# Tuning a helical minibinder against a VRR-NUC domain

The target is a VRR-NUC domain-containing protein from Bacillota.

Target sequence: MKAPSESAEQIELFRWAGYSRGKYPELELMHHIPNGGKRSEIEAARFKREGVLAGVSDIFLPVARGKYHGLYIEMKAQKGKVSDHQKWWIEEVTKQGYLAEVCYGWEMAKDVIVNYLEVTL

The starting minibinder has 66 residues and two helices: DEEDEEEEKEKRKRAAKALIKMLIRLFLNEVEEVLEEGGEDAEEKIEKLGKELIRKIKKTIKEYLQ

Predicted complex (target, then binder):
């Protein structure tokens, strides 16, 4: 109750994004990649066959800036740790020319997004 | 309480460090682009980018660490 969950932080970020689309129209493309959550064994097996990939970041902004093809954000709550799968994903998409950042809370994620979008190249 | 405040301060410090690292990474990428493009105004463009970087770092310090 004292520290917001990852879900709460992510909800706040998308609330901010909704209010900010006038200034940053590109935020219309930002979306959550629903990669987690509790599931039955049958449901989990189906999702795996549908191509769910462990470690994929929570949020993707498919907007190019400079040499970067887009921005991935791994949202973390106050004490959240980056799993080995998440480290792998971040490293691999960085090799492919994406910016990938771990963000501690929605305010940091907002600042990451704003600074990314303000690259003028 | 004091434990929650200490944890929040540590979170904010972690966030500030990560954000500053990203800002420097973006700056280096932008400088590289200016150098590859070339032109008479390269020095002026890089000076402008550097001033913006410093402004953003100062803002980060103010917002996260003060």
């Amino acid at each position: 109750m004292k520290a917001p969950s990852e879900s709460a932080e992510q909800i706040e970020l998308f609330r901010w994004a909704g209010y900010s689309r006038g200034k940053y129209p590109e935020l219309e493309l930002m979306h959550h990649i629903p990669n987690g959550g509790k599931r039955s064994e049958i449901e989990a097996a189906r999702f795996k066959r549908e191509g769910v990939l462990a470690g994929v970041s929570d949020i993707f902004l498919p907007v190019a800036r400079g040499k970067y093809h887009g921005l991935y954000i791994e949202m973390k709550a106050q004490k959240g740790k980056v799993s080995d799968h998440q480290k792998w994903w971040i490293e691999e998409v960085t090799k492919q020319g994406y910016l990938a950042e771990v963000c501690y809370g929605w305010e940091m994620a907002k600042d990451v997004i704003v600074n990314y979008l303000e690259v003028t190249l | 309480d004091e434990e929650d405040e200490e944890e929040e301060k540590e979170k904010r410090k972690r966030a500030a460090k990560a954000l500053i690292k990203m800002l420097i990474r973006l700056f280096l990428n932008e400088v590289e682009e200016v150098l590859e493009e070339g032109g008479e105004d390269a020095e002026e463009k890089i000076e402008k980018l550097g001033k913006e970087l410093i402004r953003k770092i100062k803002k980060t310090i103010k917002e996260y660490l003060q």

The target's site centres on a helix bearing Glu107, Met108, Asp111, Val112, Asn115 and Tyr116, alongside strand residues Leu99, Glu101 and Tyr104. Loop residues 77–79 flank one end, and 66–68 and 119–121 the other.

Every structure and binding effect here comes from computer prediction, with nothing measured. Each variant is built on and compared with the incumbent, the best design so far. Mutations are always in the binder, in its first helix unless noted.

## Arg12→Gly, Ala18→Asn, Leu19→Glu, Leu23→Ile

Problem: How does the starting design respond to these four mutations?

Solution: Predicted binding is far weaker, and no reliable bound arrangement emerges. Binder Arg12 originally forms a salt bridge with target Glu107, and binder Leu19 rests on target Asp111 and Val112. Glycine cannot make that bridge, and glutamate would bring negative charge beside an aspartate. Either could contribute, though neither is tested alone.

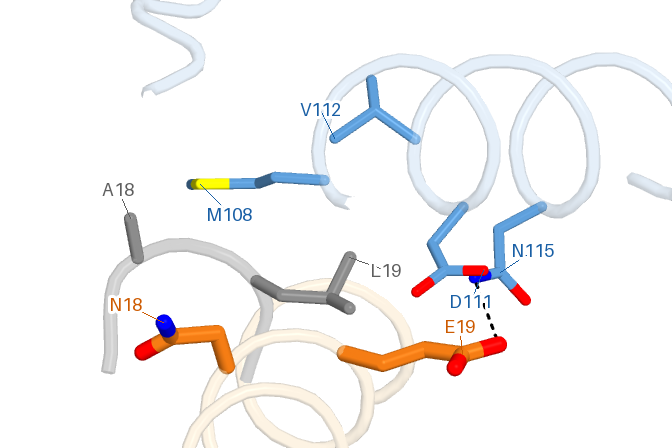
Leu19→Glu and Ala18→Asn near target Met108, Asp111 and Val112, with old side chains gray, new ones orange and target residues blue. Only one of the repeated predictions is pictured each time, with dashes for its possible hydrogen bonds; the text counts only contacts that most of the models share.

## Asp4→Asn, Asn29→His, Glu32→Tyr

Problem: What follows from one amide and two rings?

Solution: The combination is predicted to impair binding. Binder His29 keeps the contacts with target Lys67 and Tyr68 and adds a backbone hydrogen bond to that lysine. However, uncharged binder Tyr32 loses the salt bridge to target Lys67, the likeliest cost.

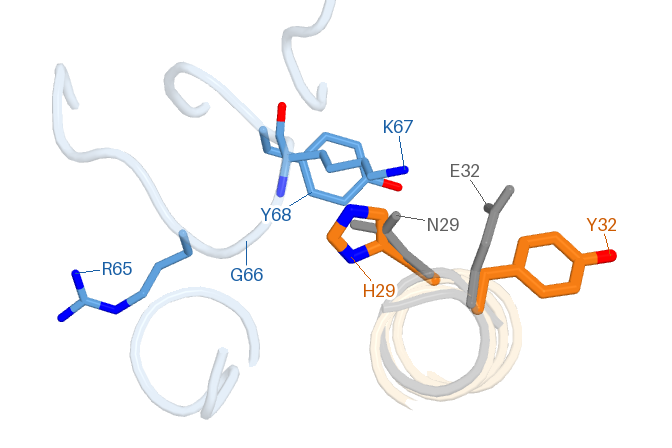
Asn29→His and Glu32→Tyr beside target Lys67 and Tyr68.

## Lys11→Thr, Met22→Arg, Arg25→Leu, Glu33→Gln

Problem: What happens when the helix's charges are redistributed?

Solution: This is predicted to be severely damaging, and the binder finds no dependable placement. Binder Lys11 and Arg25 previously pair with target Glu9 and Glu101, which neutral replacements cannot do. Arginine at binder position 22 may also fit poorly where methionine meets the target's hydrophobic Leu99 and Val112.

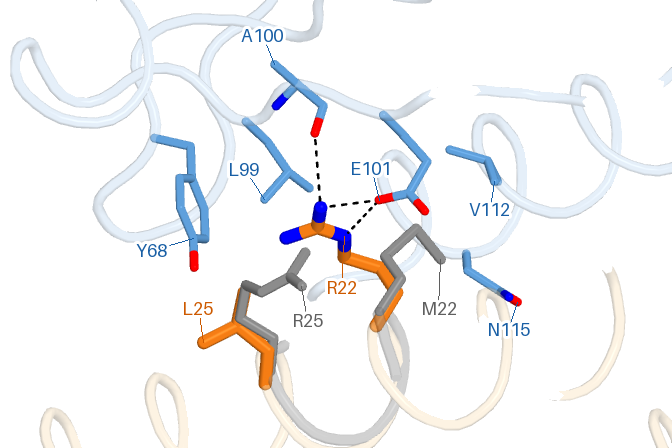
Met22→Arg and Arg25→Leu near target Leu99, Glu101 and Val112.

## Met22→Ala, Glu30→Gln, Glu33→Met

Problem: How does the binder fare with a smaller side chain and two fewer acids?

Solution: Predicted binding is stronger, and this variant becomes the incumbent. Binder Ala22 touches only target Glu101, while binder Ala18, Leu19 and Leu26 gain contacts with target Tyr104, Met108 and Leu99, respectively. Less bulk may let the helix settle closer. Binder Gln30 retains target Val119, and binder Met33 meets target Gly66 and Leu121, a plausible home for a nonpolar chain. The mutations' separate shares are unknown.

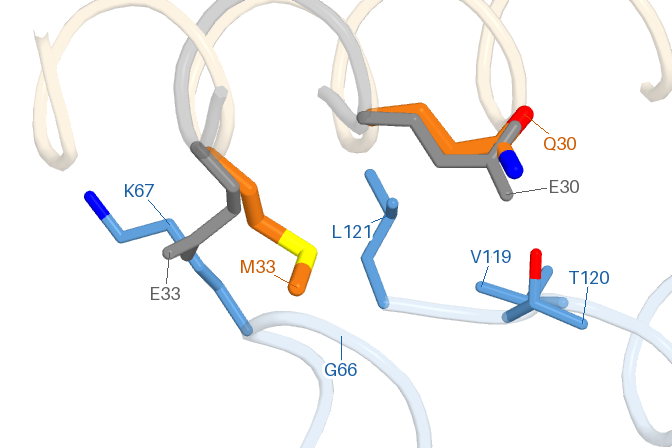
Glu33→Met and Glu30→Gln near target Gly66, Val119 and Leu121.

## Lys11→Phe

Problem: What does an aromatic ring do in place of this lysine?

Solution: It is predicted to improve binding and is carried forward. The lysine touches target Gln78 and pairs with target Glu9, whereas phenylalanine lies against target Ala77, Gln78, Tyr104 and Gly105. Covering this patch with a flat ring apparently outweighs losing both the salt bridge and binder Glu7's backbone hydrogen bond to target Gln78.

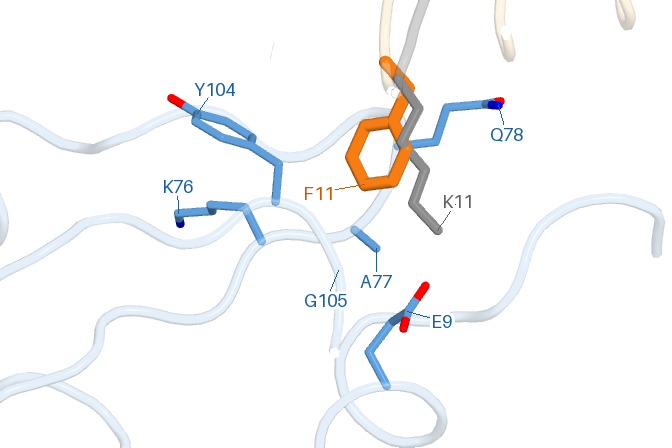
Lys11→Phe among target Ala77, Gln78, Tyr104 and Gly105.

## Asn29→Leu, Lys56→Glu, Tyr64→Met

Problem: What comes of changing position 29 together with second-helix positions 56 and 64?

Solution: Predicted binding is much weaker, so the incumbent stays. Binder Leu29 trades a hydrogen bond for broader packing, but binder Glu56 loses the hydrogen bond to target Asn115. Methionine at binder position 64 replaces none of tyrosine's hydrogen bonds to target Asp111 and the Glu107 and Met108 backbone. The second helix probably loses its hold.

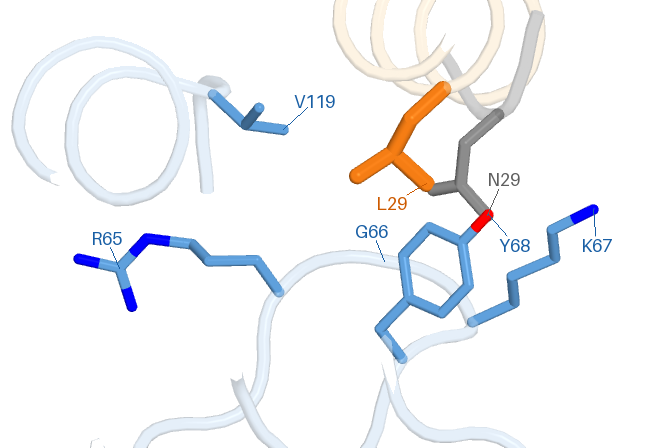
Asn29→Leu near target Arg65, Gly66, Tyr68 and Val119.

## Leu26→Ala

Problem: What is the effect of shortening this leucine?

Solution: This single mutation is predicted to be highly damaging. Leucine nestles among target Tyr68, Leu99, Asn115 and Tyr116, while alanine only grazes the asparagine. Binder Phe11, Ala15 and Leu19 also lose contacts, suggesting that filling this largely hydrophobic pocket seats the whole helix.

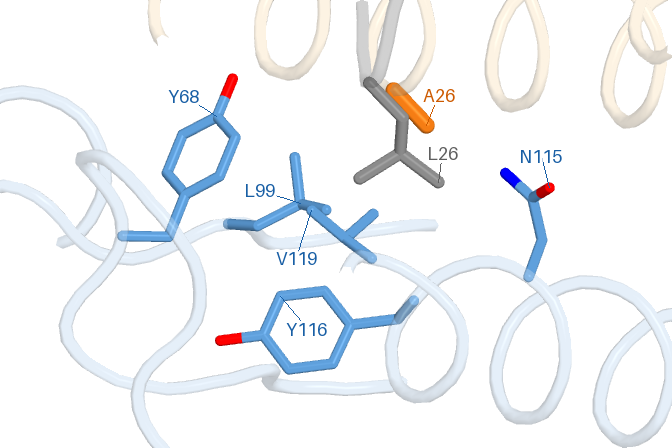
Leu26→Ala amid target Tyr68, Leu99, Asn115 and Tyr116.

## Glu8→Val, Arg25→Gln, Tyr64→Gly

Problem: How do two first-helix changes combine with a glycine in the second helix?

Solution: Together they are predicted to impair binding greatly. Binder position 8 stays marginal, but neutral binder Gln25 gives up the salt bridge to target Glu101, and binder Gly64 loses all of tyrosine's contacts. New hydrogen bonds from binder Glu7 and Asn29 apparently cannot compensate.

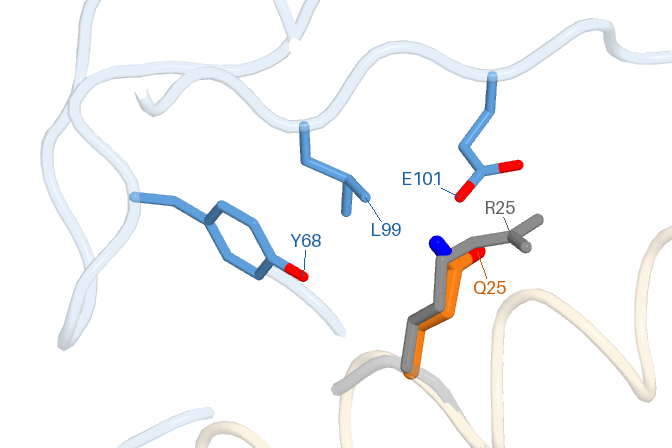
Arg25→Gln near target Tyr68, Leu99 and Glu101.

## Phe11→Pro, Ala15→Glu, Met33→Ile, Tyr64→Glu

Problem: What results from introducing a proline, an isoleucine and two acids?

Solution: Predicted binding is far weaker. Binder Pro11 keeps only target Gln78 of the ring's partners and may distort the helix. Binder Glu15 shifts from target Met108 to Tyr104, and binder Ile33 from target Leu121 to Val119. Binder Glu64 makes no lasting contact, perhaps repelled by target Asp111. The blame cannot be divided.

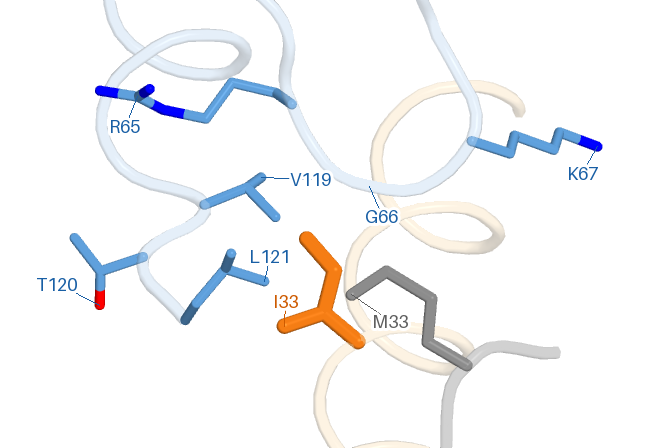
Met33→Ile near target Gly66, Val119 and Leu121.

## Ala15→Lys, Ala22→Arg, Gln30→Met

Problem: What happens when two alanines become long and basic, and a glutamine becomes methionine?

Solution: The variant is predicted to be very damaging to binding. Binder Lys15 hydrogen-bonds to the backbone of target Tyr104, binder Arg22 pairs with target Glu101, and binder Met30 keeps target Val119. Yet binder Phe11 loses target Ala77 and Gly105. The longer chains may prop the helix away, at a cost the new bonds do not repay.

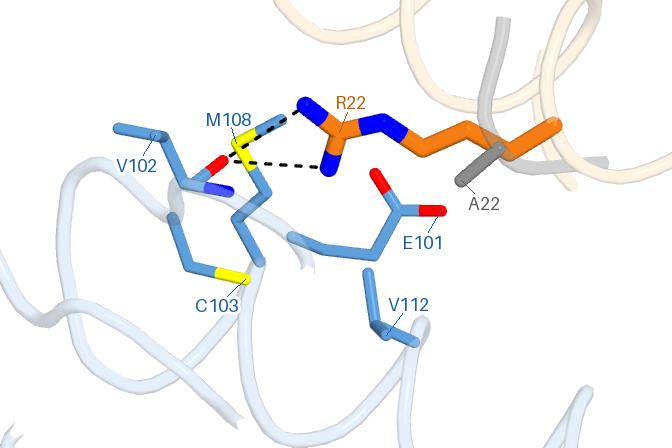
Ala22→Arg near target Glu101, Val102 and Met108.

## Glu7→Thr

Problem: How does threonine compare with glutamate here?

Solution: It is predicted to be tolerated, and the incumbent stands. Glutamate only brushes target Gln78 and Lys79, while threonine contacts that glutamine and hydrogen-bonds to it through the binder's backbone. Extra contact at this edge seems to matter little.

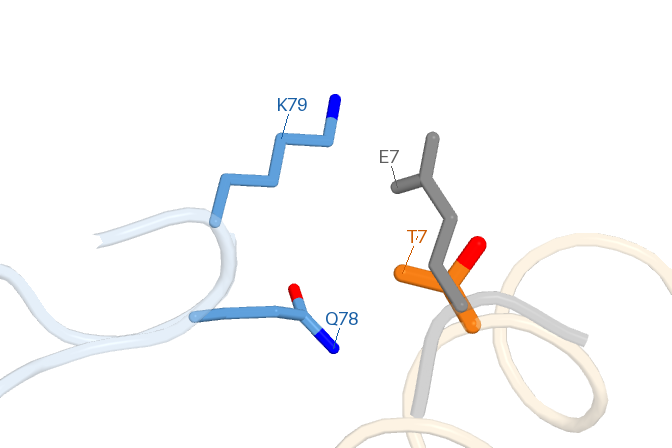
Glu7→Thr beside target Gln78 and Lys79.

## Asn29→Thr

Problem: What does exchanging this amide for a hydroxyl do?

Solution: Predicted binding is about the same, so the mutation is not kept. Threonine retains target Tyr68 but loses the hydrogen bond to the backbone of target Lys67. That bond appears dispensable, although new contacts from binder Leu26 and Met33 to target Val119 may offset its loss.

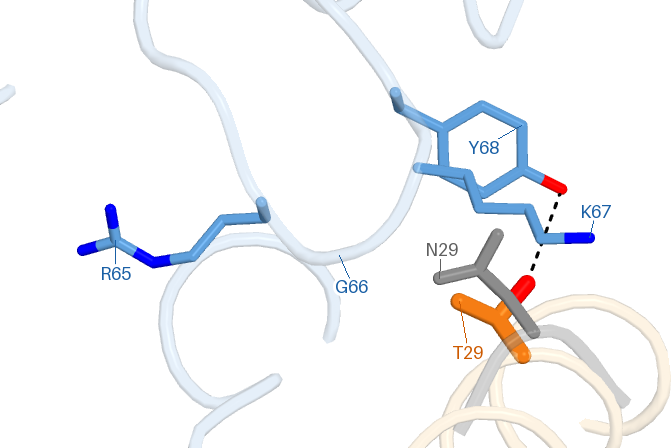
Asn29→Thr beside target Lys67 and Tyr68.

## Arg14→Met, Ala18→Gly, Leu23→Ile, Asn29→Ser

Problem: How do these four uncharged replacements fare?

Solution: They are predicted to be advantageous, and all four enter the incumbent. Binder Met14 lies on target Tyr104, as arginine does. Binder Gly18 and Ile23 now only skim target Met108 and Asn115, respectively, and binder Ser29 keeps just target Tyr68. These sparser contacts do not explain the gain, and no mutation can be credited alone.

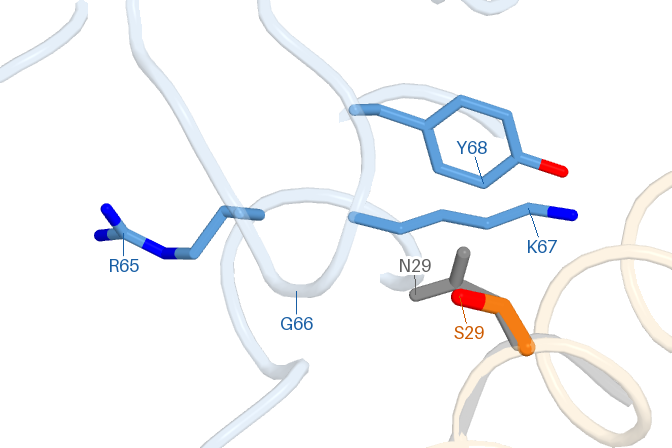
Asn29→Ser beside target Lys67 and Tyr68.

## Asp1→Asn

Problem: What follows from removing the acid in the binder's opening loop?

Solution: Predicted binding is essentially unchanged, and the incumbent remains. Neither residue makes lasting contact with the target.

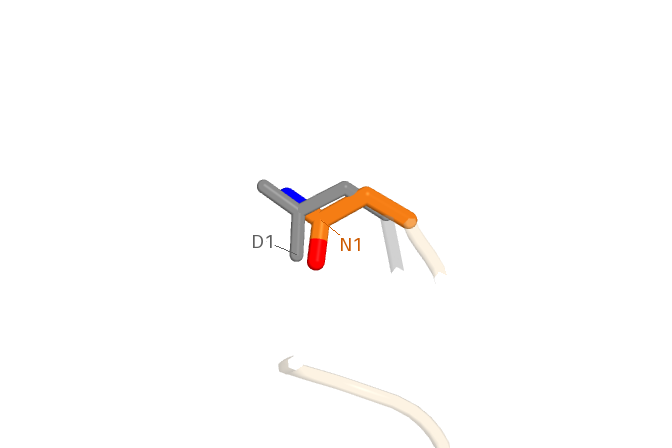
Asp1→Asn, with no target residue near enough to draw.

## Glu2→Asp, Met14→Arg, Leu26→Gln, Met33→Glu

Problem: What happens when positions 14 and 33 revert, alongside two new mutations?

Solution: Predicted binding is weaker. Binder position 2 stays off the interface, and binder Arg14 adds a backbone hydrogen bond to target Gln78. Binder Gln26 hydrogen-bonds to target Asn115 and Tyr116 but loses Tyr68 and Val119, while binder Glu33 loses target Leu121. Polar groups are probably poor substitutes for this hydrophobic packing.

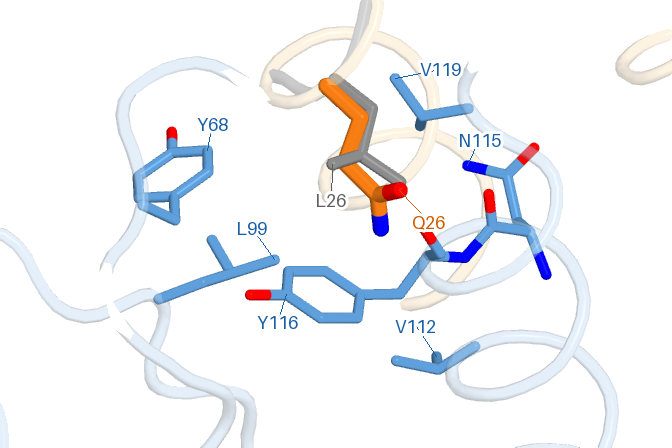
Leu26→Gln among target Tyr68, Leu99, Asn115, Tyr116 and Val119.

## Glu7→Asp, Ser29→Ala, Glu40→Asp, Glu63→Asp

Problem: What is the effect of trimming three acids and a serine?

Solution: The set is predicted to be tolerated, without displacing the incumbent. Binder Asp7 preserves a salt bridge that glutamate now makes with target Lys79, and binder Ala29 only grazes target Tyr68. Binder loop position 40 stays uninvolved. In the second helix, binder Asp63 escapes the like charge of target Asp111, with no evident net benefit.

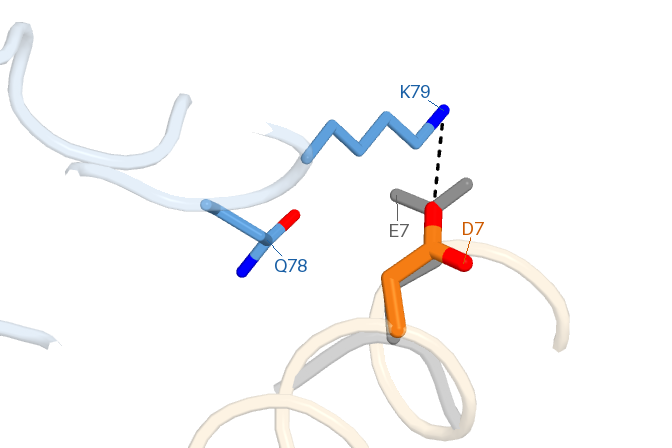
Glu7→Asp beside target Gln78 and Lys79.

## Ala15→Arg, Ser29→His, Gln30→His, Glu32→Asp

Problem: How does the binder respond to three larger side chains and a shorter acid?

Solution: This is predicted to impair binding severely. Binder His29 and His30 gain hydrogen bonds to target Lys67 and Thr120, respectively, but binder Asp32 loses the salt bridge to that lysine. Binder Arg15 contacts target Tyr104 and Met108, while binder Phe11 loses packing and binder Arg12 its salt bridge. Crowding at position 15 is again a plausible cause.

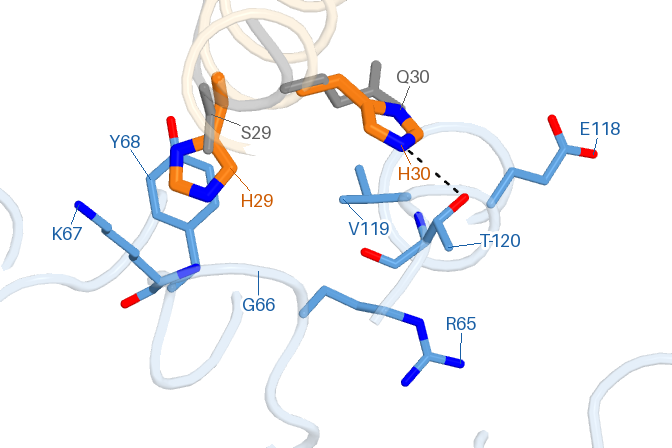
Ser29→His and Gln30→His near target Lys67, Tyr68, Val119 and Thr120.

## Lys21→Gly

Problem: What does removing this side chain do?

Solution: Predicted binding hardly moves, and the mutation is not adopted. Neither residue engages the target steadily, and a new contact between binder Arg25 and target Leu99 brings no clear gain.

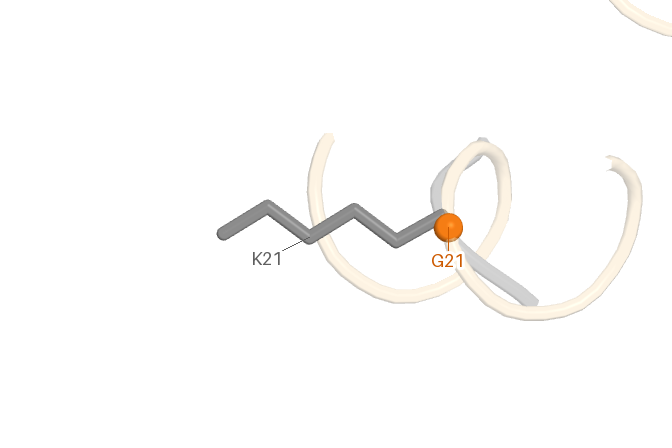
Lys21→Gly, with no target residue close enough to show.

## What this target wants from a binder

The best design carries Lys11→Phe, Arg14→Met, Ala18→Gly, Met22→Ala, Leu23→Ile, Asn29→Ser, Glu30→Gln and Glu33→Met. Its predicted binding is far stronger than the starting design's, with a confidently modelled interface.

Final sequence: DEEDEEEEKEFRKMAAKGLIKAIIRLFLSQVEMVLEEGGEDAEEKIEKLGKELIRKIKKTIKEYLQ

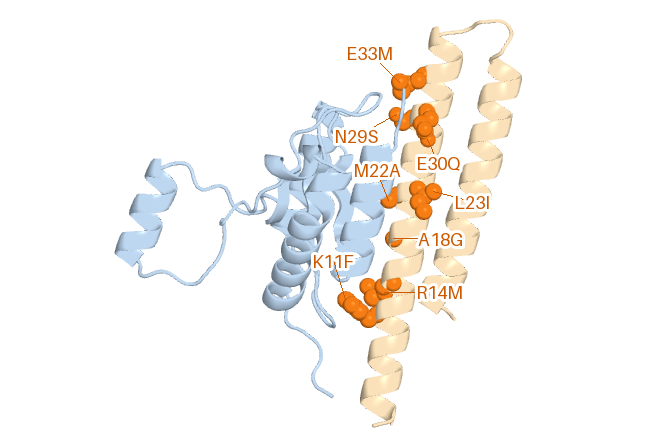
The final complex, with the target pale blue, the binder pale orange and side chains that differ from the start as orange spheres.

The predictions most clearly favor two hydrophobic anchors, each tested by a single mutation: an aromatic ring at binder position 11, against target Ala77, Gln78, Tyr104 and Gly105, and leucine at binder position 26, among target Tyr68, Leu99, Asn115, Tyr116 and Val119.

The remaining preferences are inferred from combined mutations. Between the anchors, the predictions favor small residues at binder positions 15 and 22 and leucine at 19. They also favor binder Met33 against target Leu121, and retaining binder Arg12, Arg25 and Glu32 opposite target Glu107, Glu101 and Lys67, respectively. In the second helix, they favor binder Lys56 and Tyr64, which hydrogen-bond to target Asn115 and Asp111. Binder positions 1, 7 and 21 appear permissive, and 29 accepts several small side chains.

The predictions argue against long, charged residues at binder positions 15 and 22, a shorter or polar residue at 26, and replacing the tyrosine at 64. Additional hydrogen bonds are no guarantee of stronger predicted binding when the anchors lose their packing.